User: The target is a large polyvalent protein associated domain-containing protein from Oscillospiraceae, possibly just one domain of it. How does this 71-residue minibinder sit on it?

Target: MNMKINLELGGVPRGYSFLLDGVELVKLDDDGEGSFVVTADALPNTVPFCNDEEVEAPNNYQGSNLHHIIEDWAESRPNLYEALLEREIDLTTMDGMTDYGKPQLSLRSLTVDEYRKYRRFIPLTSRAYWLATGWATLRSPRSNYDYAYYVNTSGALNDNYVRSANDYCPRPAFYLKSEIVVSMSVPSAVIAEGDGTLARYTDAELIKELWNRAGRE

Starting design: NERYELIMSILKKAKDLSVEELAKLFIGAKNSNMSPEQKKEVYEAMLDYAEKMPENSPEKAELIKAIKASL

Predicted complex (target, then binder):
Amino acid sequence: MNMKINLELGGVPRGYSFLLDGVELVKLDDDGEGSFVVTADALPNTVPFCNDEEVEAPNNYQGSNLHHIIEDWAESRPNLYEALLEREIDLTTMDGMTDYGKPQLSLRSLTVDEYRKYRRFIPLTSRAYWLATGWATLRSPRSNYDYAYYVNTSGALNDNYVRSANDYCPRPAFYLKSEIVVSMSVPSAVIAEGDGTLARYTDAELIKELWNRAGRE
Amino acid sequence: NERYELIMSILKKAKDLSVEELAKLFIGAKNSNMSPEQKKEVYEAMLDYAEKMPENSPEKAELIKAIKASL
């Protein structure tokens, strides 16, 4: 059984999970003020990246259907929402075009670059999920502004048509104030050594003695 | 050592450890294969944490005695 500890998010090591507003999140990085986190699993429902037929750049993440769904998801989670920080997201497409810029966003998805950078800390998911990174832009040498990247349940990267509605789920990623208090799960095996036979005996004796004395009051 | 770093991070950042939770961390540290130097640093951090706990209970006093005896 895992011990749960309330601590400042800044104290959660990379790769460790914690709870906030009933959401399980994983710590990926810390820049001093803010902690970069991702949901432990993808959200349960598939969505298209883009569902607007009149938009000129369907794979531009900012203001997309995918982006709005993640914003809506966060609004029902008040402690999470209040702790959000704005940070730059690099929307450079896979082919290197910078048309979509580096907007300041509070709520978003991982980019391909971030997925690669933090891969060893990002858990595999039960459902495939969209990334924020488009394949190319209208101005690319080979225009391909209808495709964005996703991650399979195996962790493999590929791209697909942004209007695919039944294949990929959102996976929110964002910065939170590192000063907030969260509930971290600490596996007892990380603290204890070996099979724990002697440690369990000693633990039980010490805990019993502490509580026996409390019972006298 | 990952245990050392985890325990030290908890002691620096945890807001409301109970006496029971601190005792579990102490027993885990005591029975670990951390170096004697790492254990000493952990025990000293545990004493600093305990001094800041608002609770003033016999259980806390007994835990403090046990930690000091391990220094």

Expert: All structures and outcomes here are computed, and none is measured. In the binder's first helix, L6 rests against target P13, Y16 and V190, and I10 against target I5 and M184. Binder K13 and K15 form backbone hydrogen bonds with the target strand at E8 and N6, and both make salt bridges with E8. The second helix lies across target M3 and the helix bearing I207 and W211, while the fourth reaches target R213 and A214.

User: Taking this as the parent sequence, what does E20D do?

Expert: Predicted binding is essentially unchanged, so the parent sequence stays. In the second helix, the shorter acid keeps contact with target W211 and adds a hydrogen bond to it, with no evident benefit.

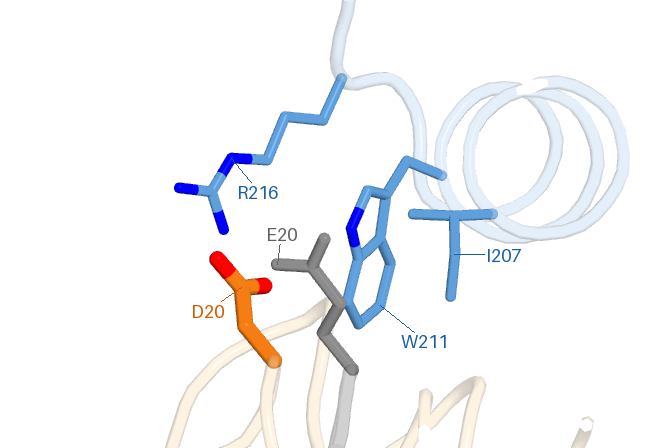
E20D near target I207, W211 and R216, with the old side chain gray, the new one orange and target residues blue. Throughout, dashed lines are the polar contacts of just the one model drawn; only those that persist from model to model count as bonds in the text.

User: What about A14W with E21H?

Expert: Computed binding goes down sharply, and the mutant is dropped. Binder A14, in the loop, and E21, in the second helix, only graze the target strand. The mutant cannot be placed reliably, so crowding by tryptophan is just a guess.

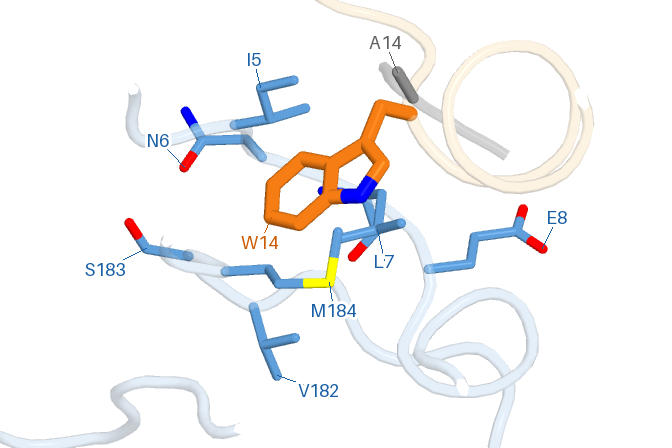
A14W, laid onto the earlier pose, near target I5, N6, L7 and E8.

User: And D16E with L17S in the loop?

Expert: The calculation is about neutral, and neither is kept. The binder shifts, losing D16's hydrogen bond to target N6 and most of L17's contact with target I5. Why that costs so little is unclear.

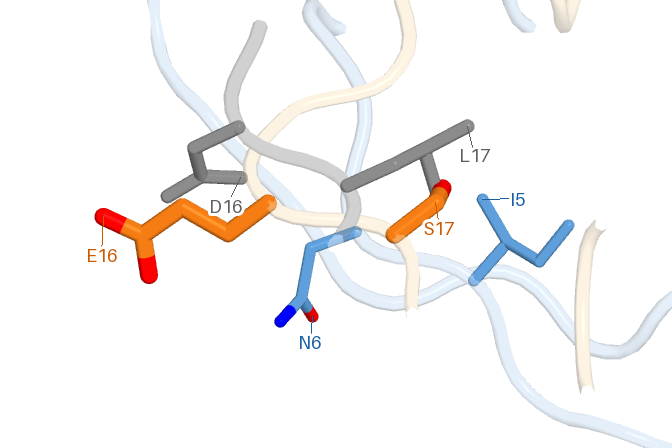
D16E and L17S beside target I5 and N6.

User: How do K15R and L17Y fare?

Expert: They are predicted to diminish binding and are discarded. Bulkier side chains replace those touching target E8, V181 and I5. They may fit poorly, but the mutant's position is too uncertain to tell.

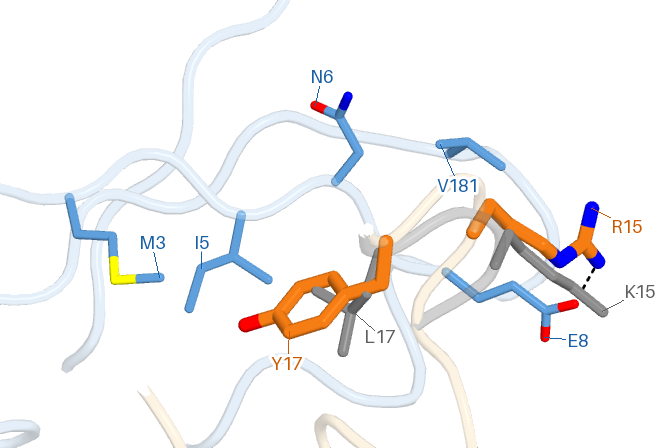
K15R and L17Y with target M3, I5, N6, E8 and V181.

User: What happens with E21Q?

Expert: Predicted binding is improved, and this mutant becomes the parent sequence. Where glutamate hardly reaches the target, glutamine rests against M3 and hydrogen-bonds to the K4 backbone. Its neutral amide can donate a hydrogen bond, which a carboxylate cannot, and that probably suits the strand.

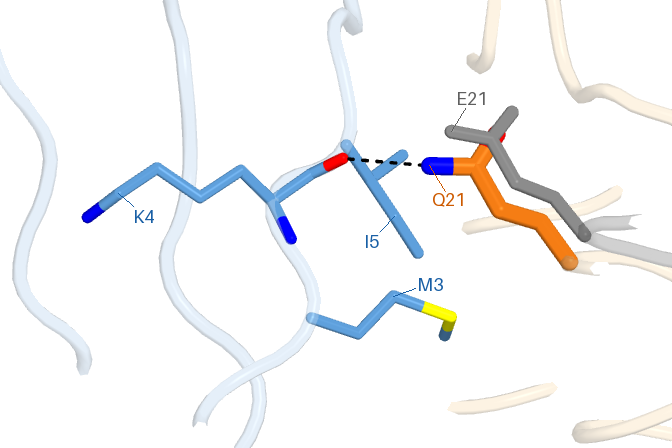
E21Q beside target M3, K4 and I5.

User: What about E20R with A23N?

Expert: This pair is disfavored by the calculation and left behind. Both second-helix positions lose their light contact with target I207, the binder moves, and its I27 leaves target L206. Polar asparagine may suit this hydrophobic surface poorly, though neither change is isolated.

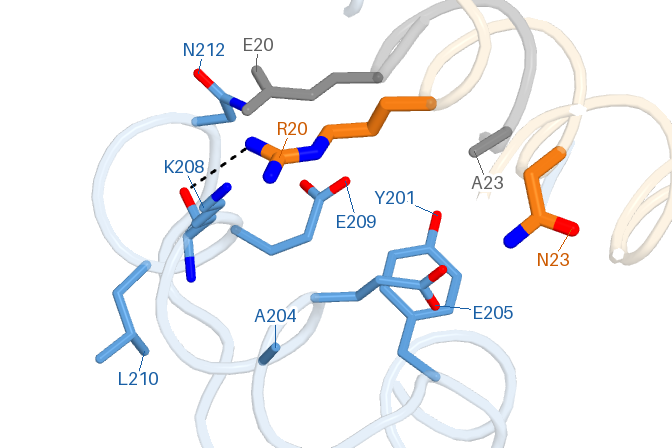
E20R and A23N with target Y201, E205, E209 and L210.

User: And R3L with F26M?

Expert: Computed binding goes up, so both enter the parent sequence. In the first helix, leucine trades arginine's polar links to target V190 and E193 for contact with G194. The binder shifts, letting its E2 form a salt bridge with target R200. Position 26 makes no lasting contact before or after, and the credit cannot be divided.

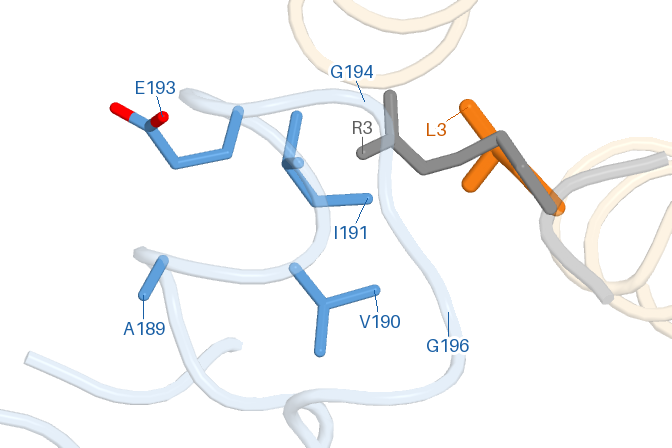
R3L near target V190, E193 and G194.

User: What do E2K and S32R do?

Expert: They are expected to reduce affinity and are not retained. Loop residue 32 trades contact with target G194 for hydrogen bonds to the A189 and V190 backbone, and the binder moves. Reversing the charge at position 2 removes the salt bridge to target R200, which may contribute.

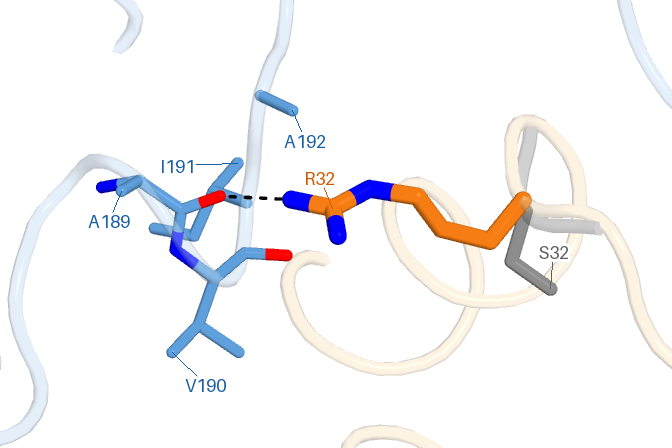
S32R near target A189 and V190, with the old binder laid onto the new pose.

User: How about K13Y with K15T?

Expert: The calculation favors this mutant, making it the parent sequence. Both salt bridges to target E8 disappear, but the backbone pairing survives. Tyrosine lies against target L7, E8 and G11, while threonine touches V181 and adds a hydrogen bond to the N6 backbone. As the binder resettles, its E2 also loses target R200. Fit along the strand seems to matter more than charge.

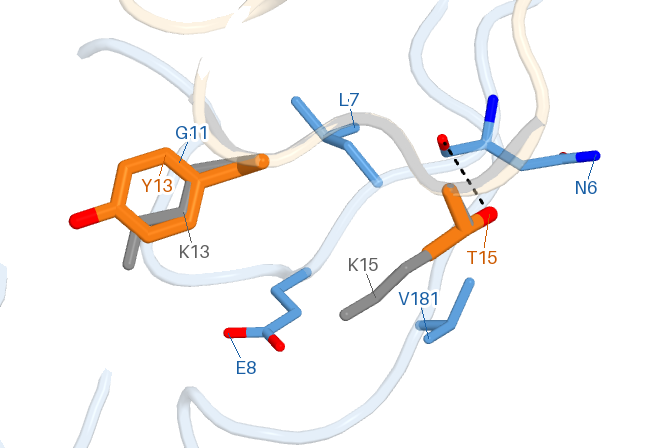
K13Y and K15T along target N6, L7, E8 and V181, with the old binder laid onto the new pose.

User: What does L6W do?

Expert: Predicted binding is greatly reduced, and leucine stays. Tryptophan keeps target P13 and Y16, hydrogen-bonds to the latter and reaches M184, P187 and V190, while binder I10 loses M184. The large ring may disturb neighboring packing, although the contacts alone hardly explain such a drop.

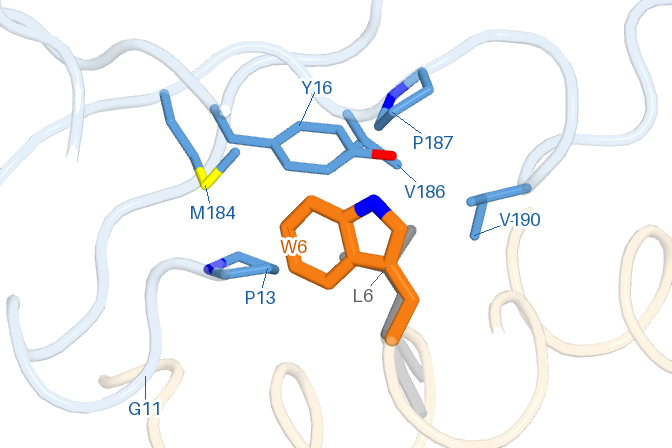
L6W among target P13, Y16, M184, P187 and V190.

User: And Y13K with D16S?

Expert: Computed binding goes down, so the parent sequence stands. Lysine restores a salt bridge to target E8, but serine loses the hydrogen bond to N6. Since the D16E/L17S mutant loses that bond without penalty, removing the aromatic ring may contribute.

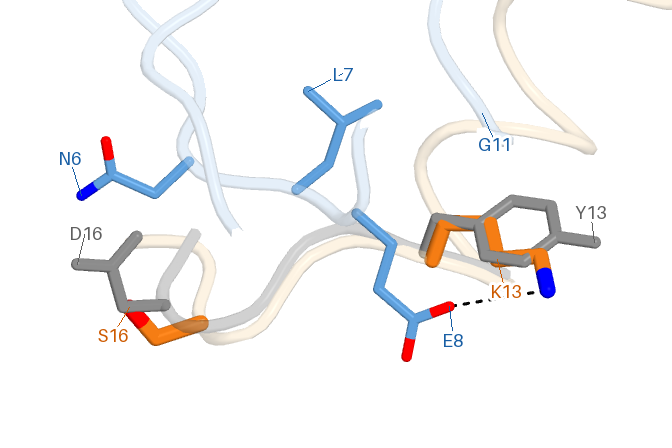
Y13K and D16S with target N6, L7, E8 and G11.

User: What about T15V with I27M?

Expert: Together they are predicted to boost binding and join the parent sequence. Valine gives up threonine's extra hydrogen bond but keeps the backbone pairing, nestling against target N6 and V181. Methionine retains target L198 and L210 and extends to E209 and R213. Better nonpolar packing at either site could be responsible.

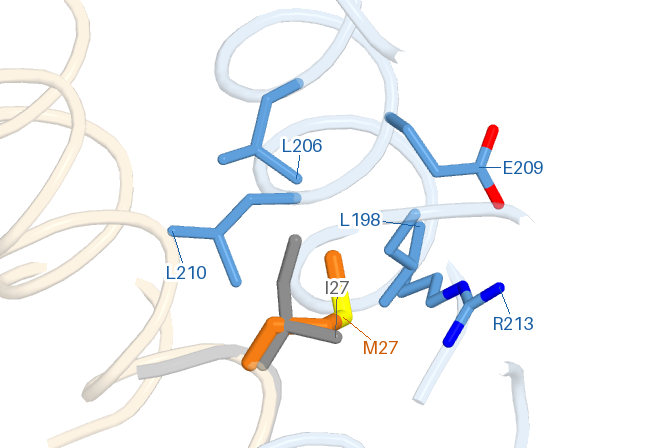
I27M among target L198, L206, E209, L210 and R213.

User: How do L6K and N31G fare?

Expert: The calculation strongly disfavors them, and both are rejected. Lysine still touches target P13 and Y16, but brings charge into a largely nonpolar site. Glycine removes N31's hydrogen bond to target R213 and may loosen the second helix, whose M27 also loses R213. Either could be costly.

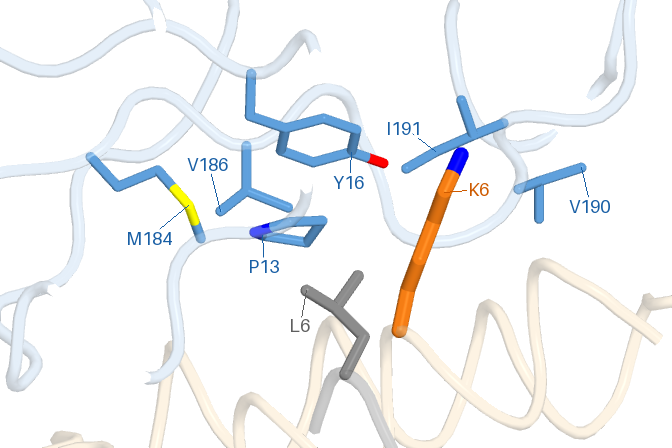
L6K near target P13, Y16, M184 and V190.

User: And E59H in the fourth helix?

Expert: Computed binding holds about level, so it is not adopted. Histidine keeps target I207 and adds A204, suggesting that this position tolerates variety.

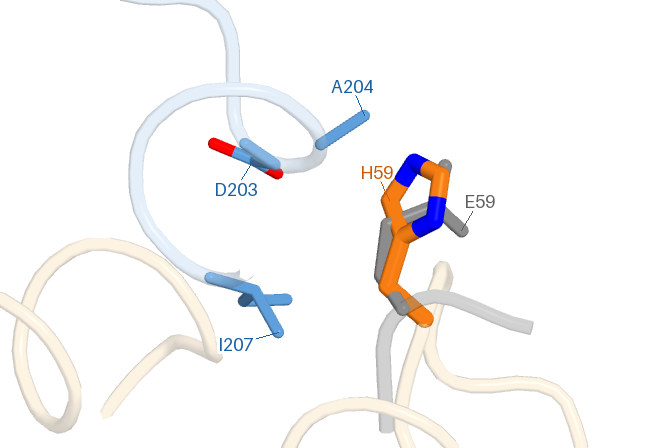
E59H beside target D203, A204 and I207.

User: What does E20D do in the current parent sequence?

Expert: Predicted binding is again about the same, and glutamate stays. Binder E20 now sits near the like-charged target D203. Aspartate withdraws from it, perhaps losing as much in contact as it saves in repulsion.

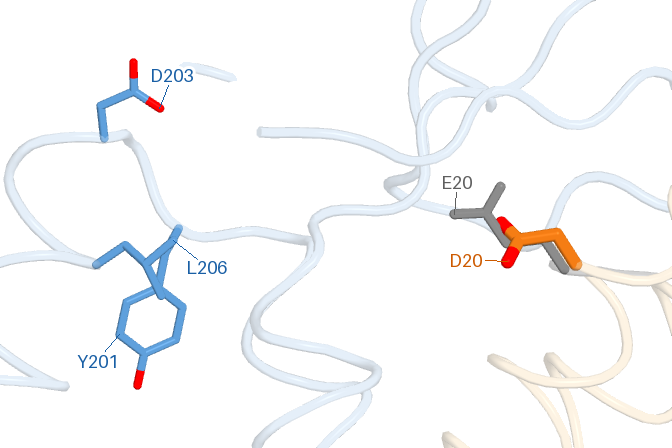
E20D near target Y201, D203 and L206.

User: What about E20R with E59L?

Expert: Expected affinity barely moves, leaving the parent sequence in place. Arginine makes a salt bridge with target D203 and hydrogen bonds to the A199 and Y201 backbone, while leucine adds D203 and A204 to its I207 contact. Competition from water may make the new polar links worth little.

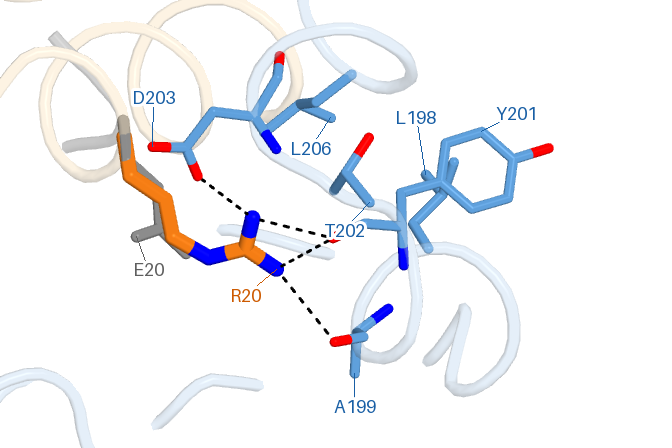
E20R with target A199, Y201 and D203.

User: And D16S with M27I?

Expert: Predicted binding is reduced, and neither is kept. Serine again loses the hydrogen bond to target N6, and isoleucine retains only L210 of methionine's partners. The lost reach fits the earlier gain with I27M, but D16S is shared with another disfavored mutant, so the cause remains open.

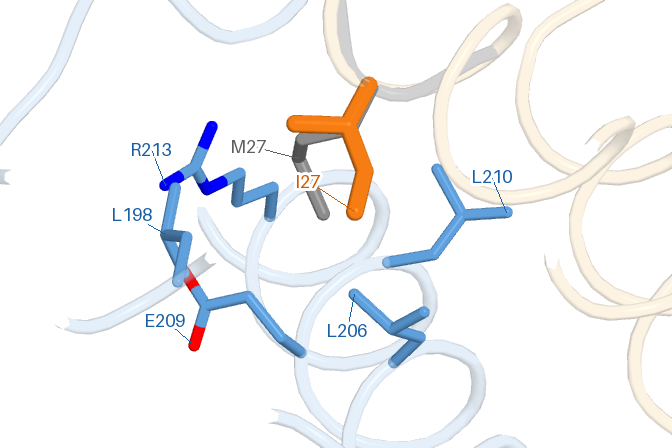
M27I among target L198, E209, L210 and R213.

User: Which design comes out best overall?

Expert: The one carrying R3L, K13Y, K15V, E21Q, F26M and I27M. Its predicted binding is far better than the starting design's, and its interface is modelled with confidence.

Final design: NELYELIMSILKYAVDLSVEQLAKLMMGAKNSNMSPEQKKEVYEAMLDYAEKMPENSPEKAELIKAIKASL

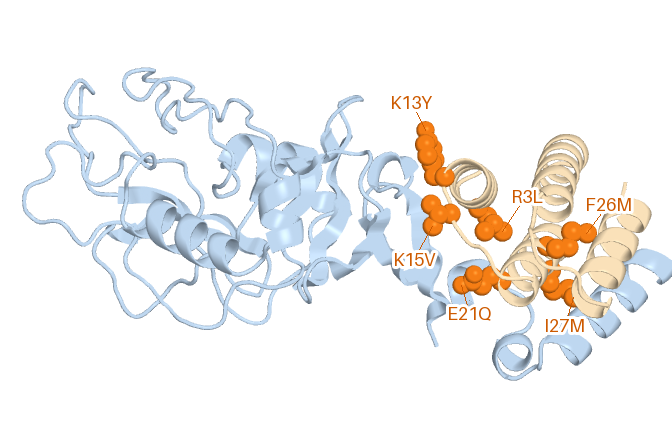
The whole final complex, with the target pale blue, the binder pale orange and side chains that differ from the start as orange spheres.

User: What does this target want from a binder?

Expert: The predictions favor backbone pairing with the target strand at N6 and E8, flanked by close-fitting, uncharged side chains. These are aromatic Y13 against target L7 and G11, compact V15 against V181, and the amide of Q21 by M3 and the K4 backbone. In the first helix they favor a medium-sized aliphatic residue at position 6, against target P13 and Y16, with I10 covering I5 and M184. In the second, they favor long, flexible M27 reaching target L198, L210 and R213, with small A23 and hydrogen-bonding N31 retained. The evidence for Q21 and L6 is clearest, because changes there appear alone.

Binder positions 20 and 59 look tolerant, and salt bridges to target E8 or D203 bring no evident predicted gain. The clearest thing to avoid is tryptophan at position 6. Lysine there, bulky residues at 14, 15 or 17, serine at 16 and glycine at 31 also warrant caution, though each is disfavored only alongside another change.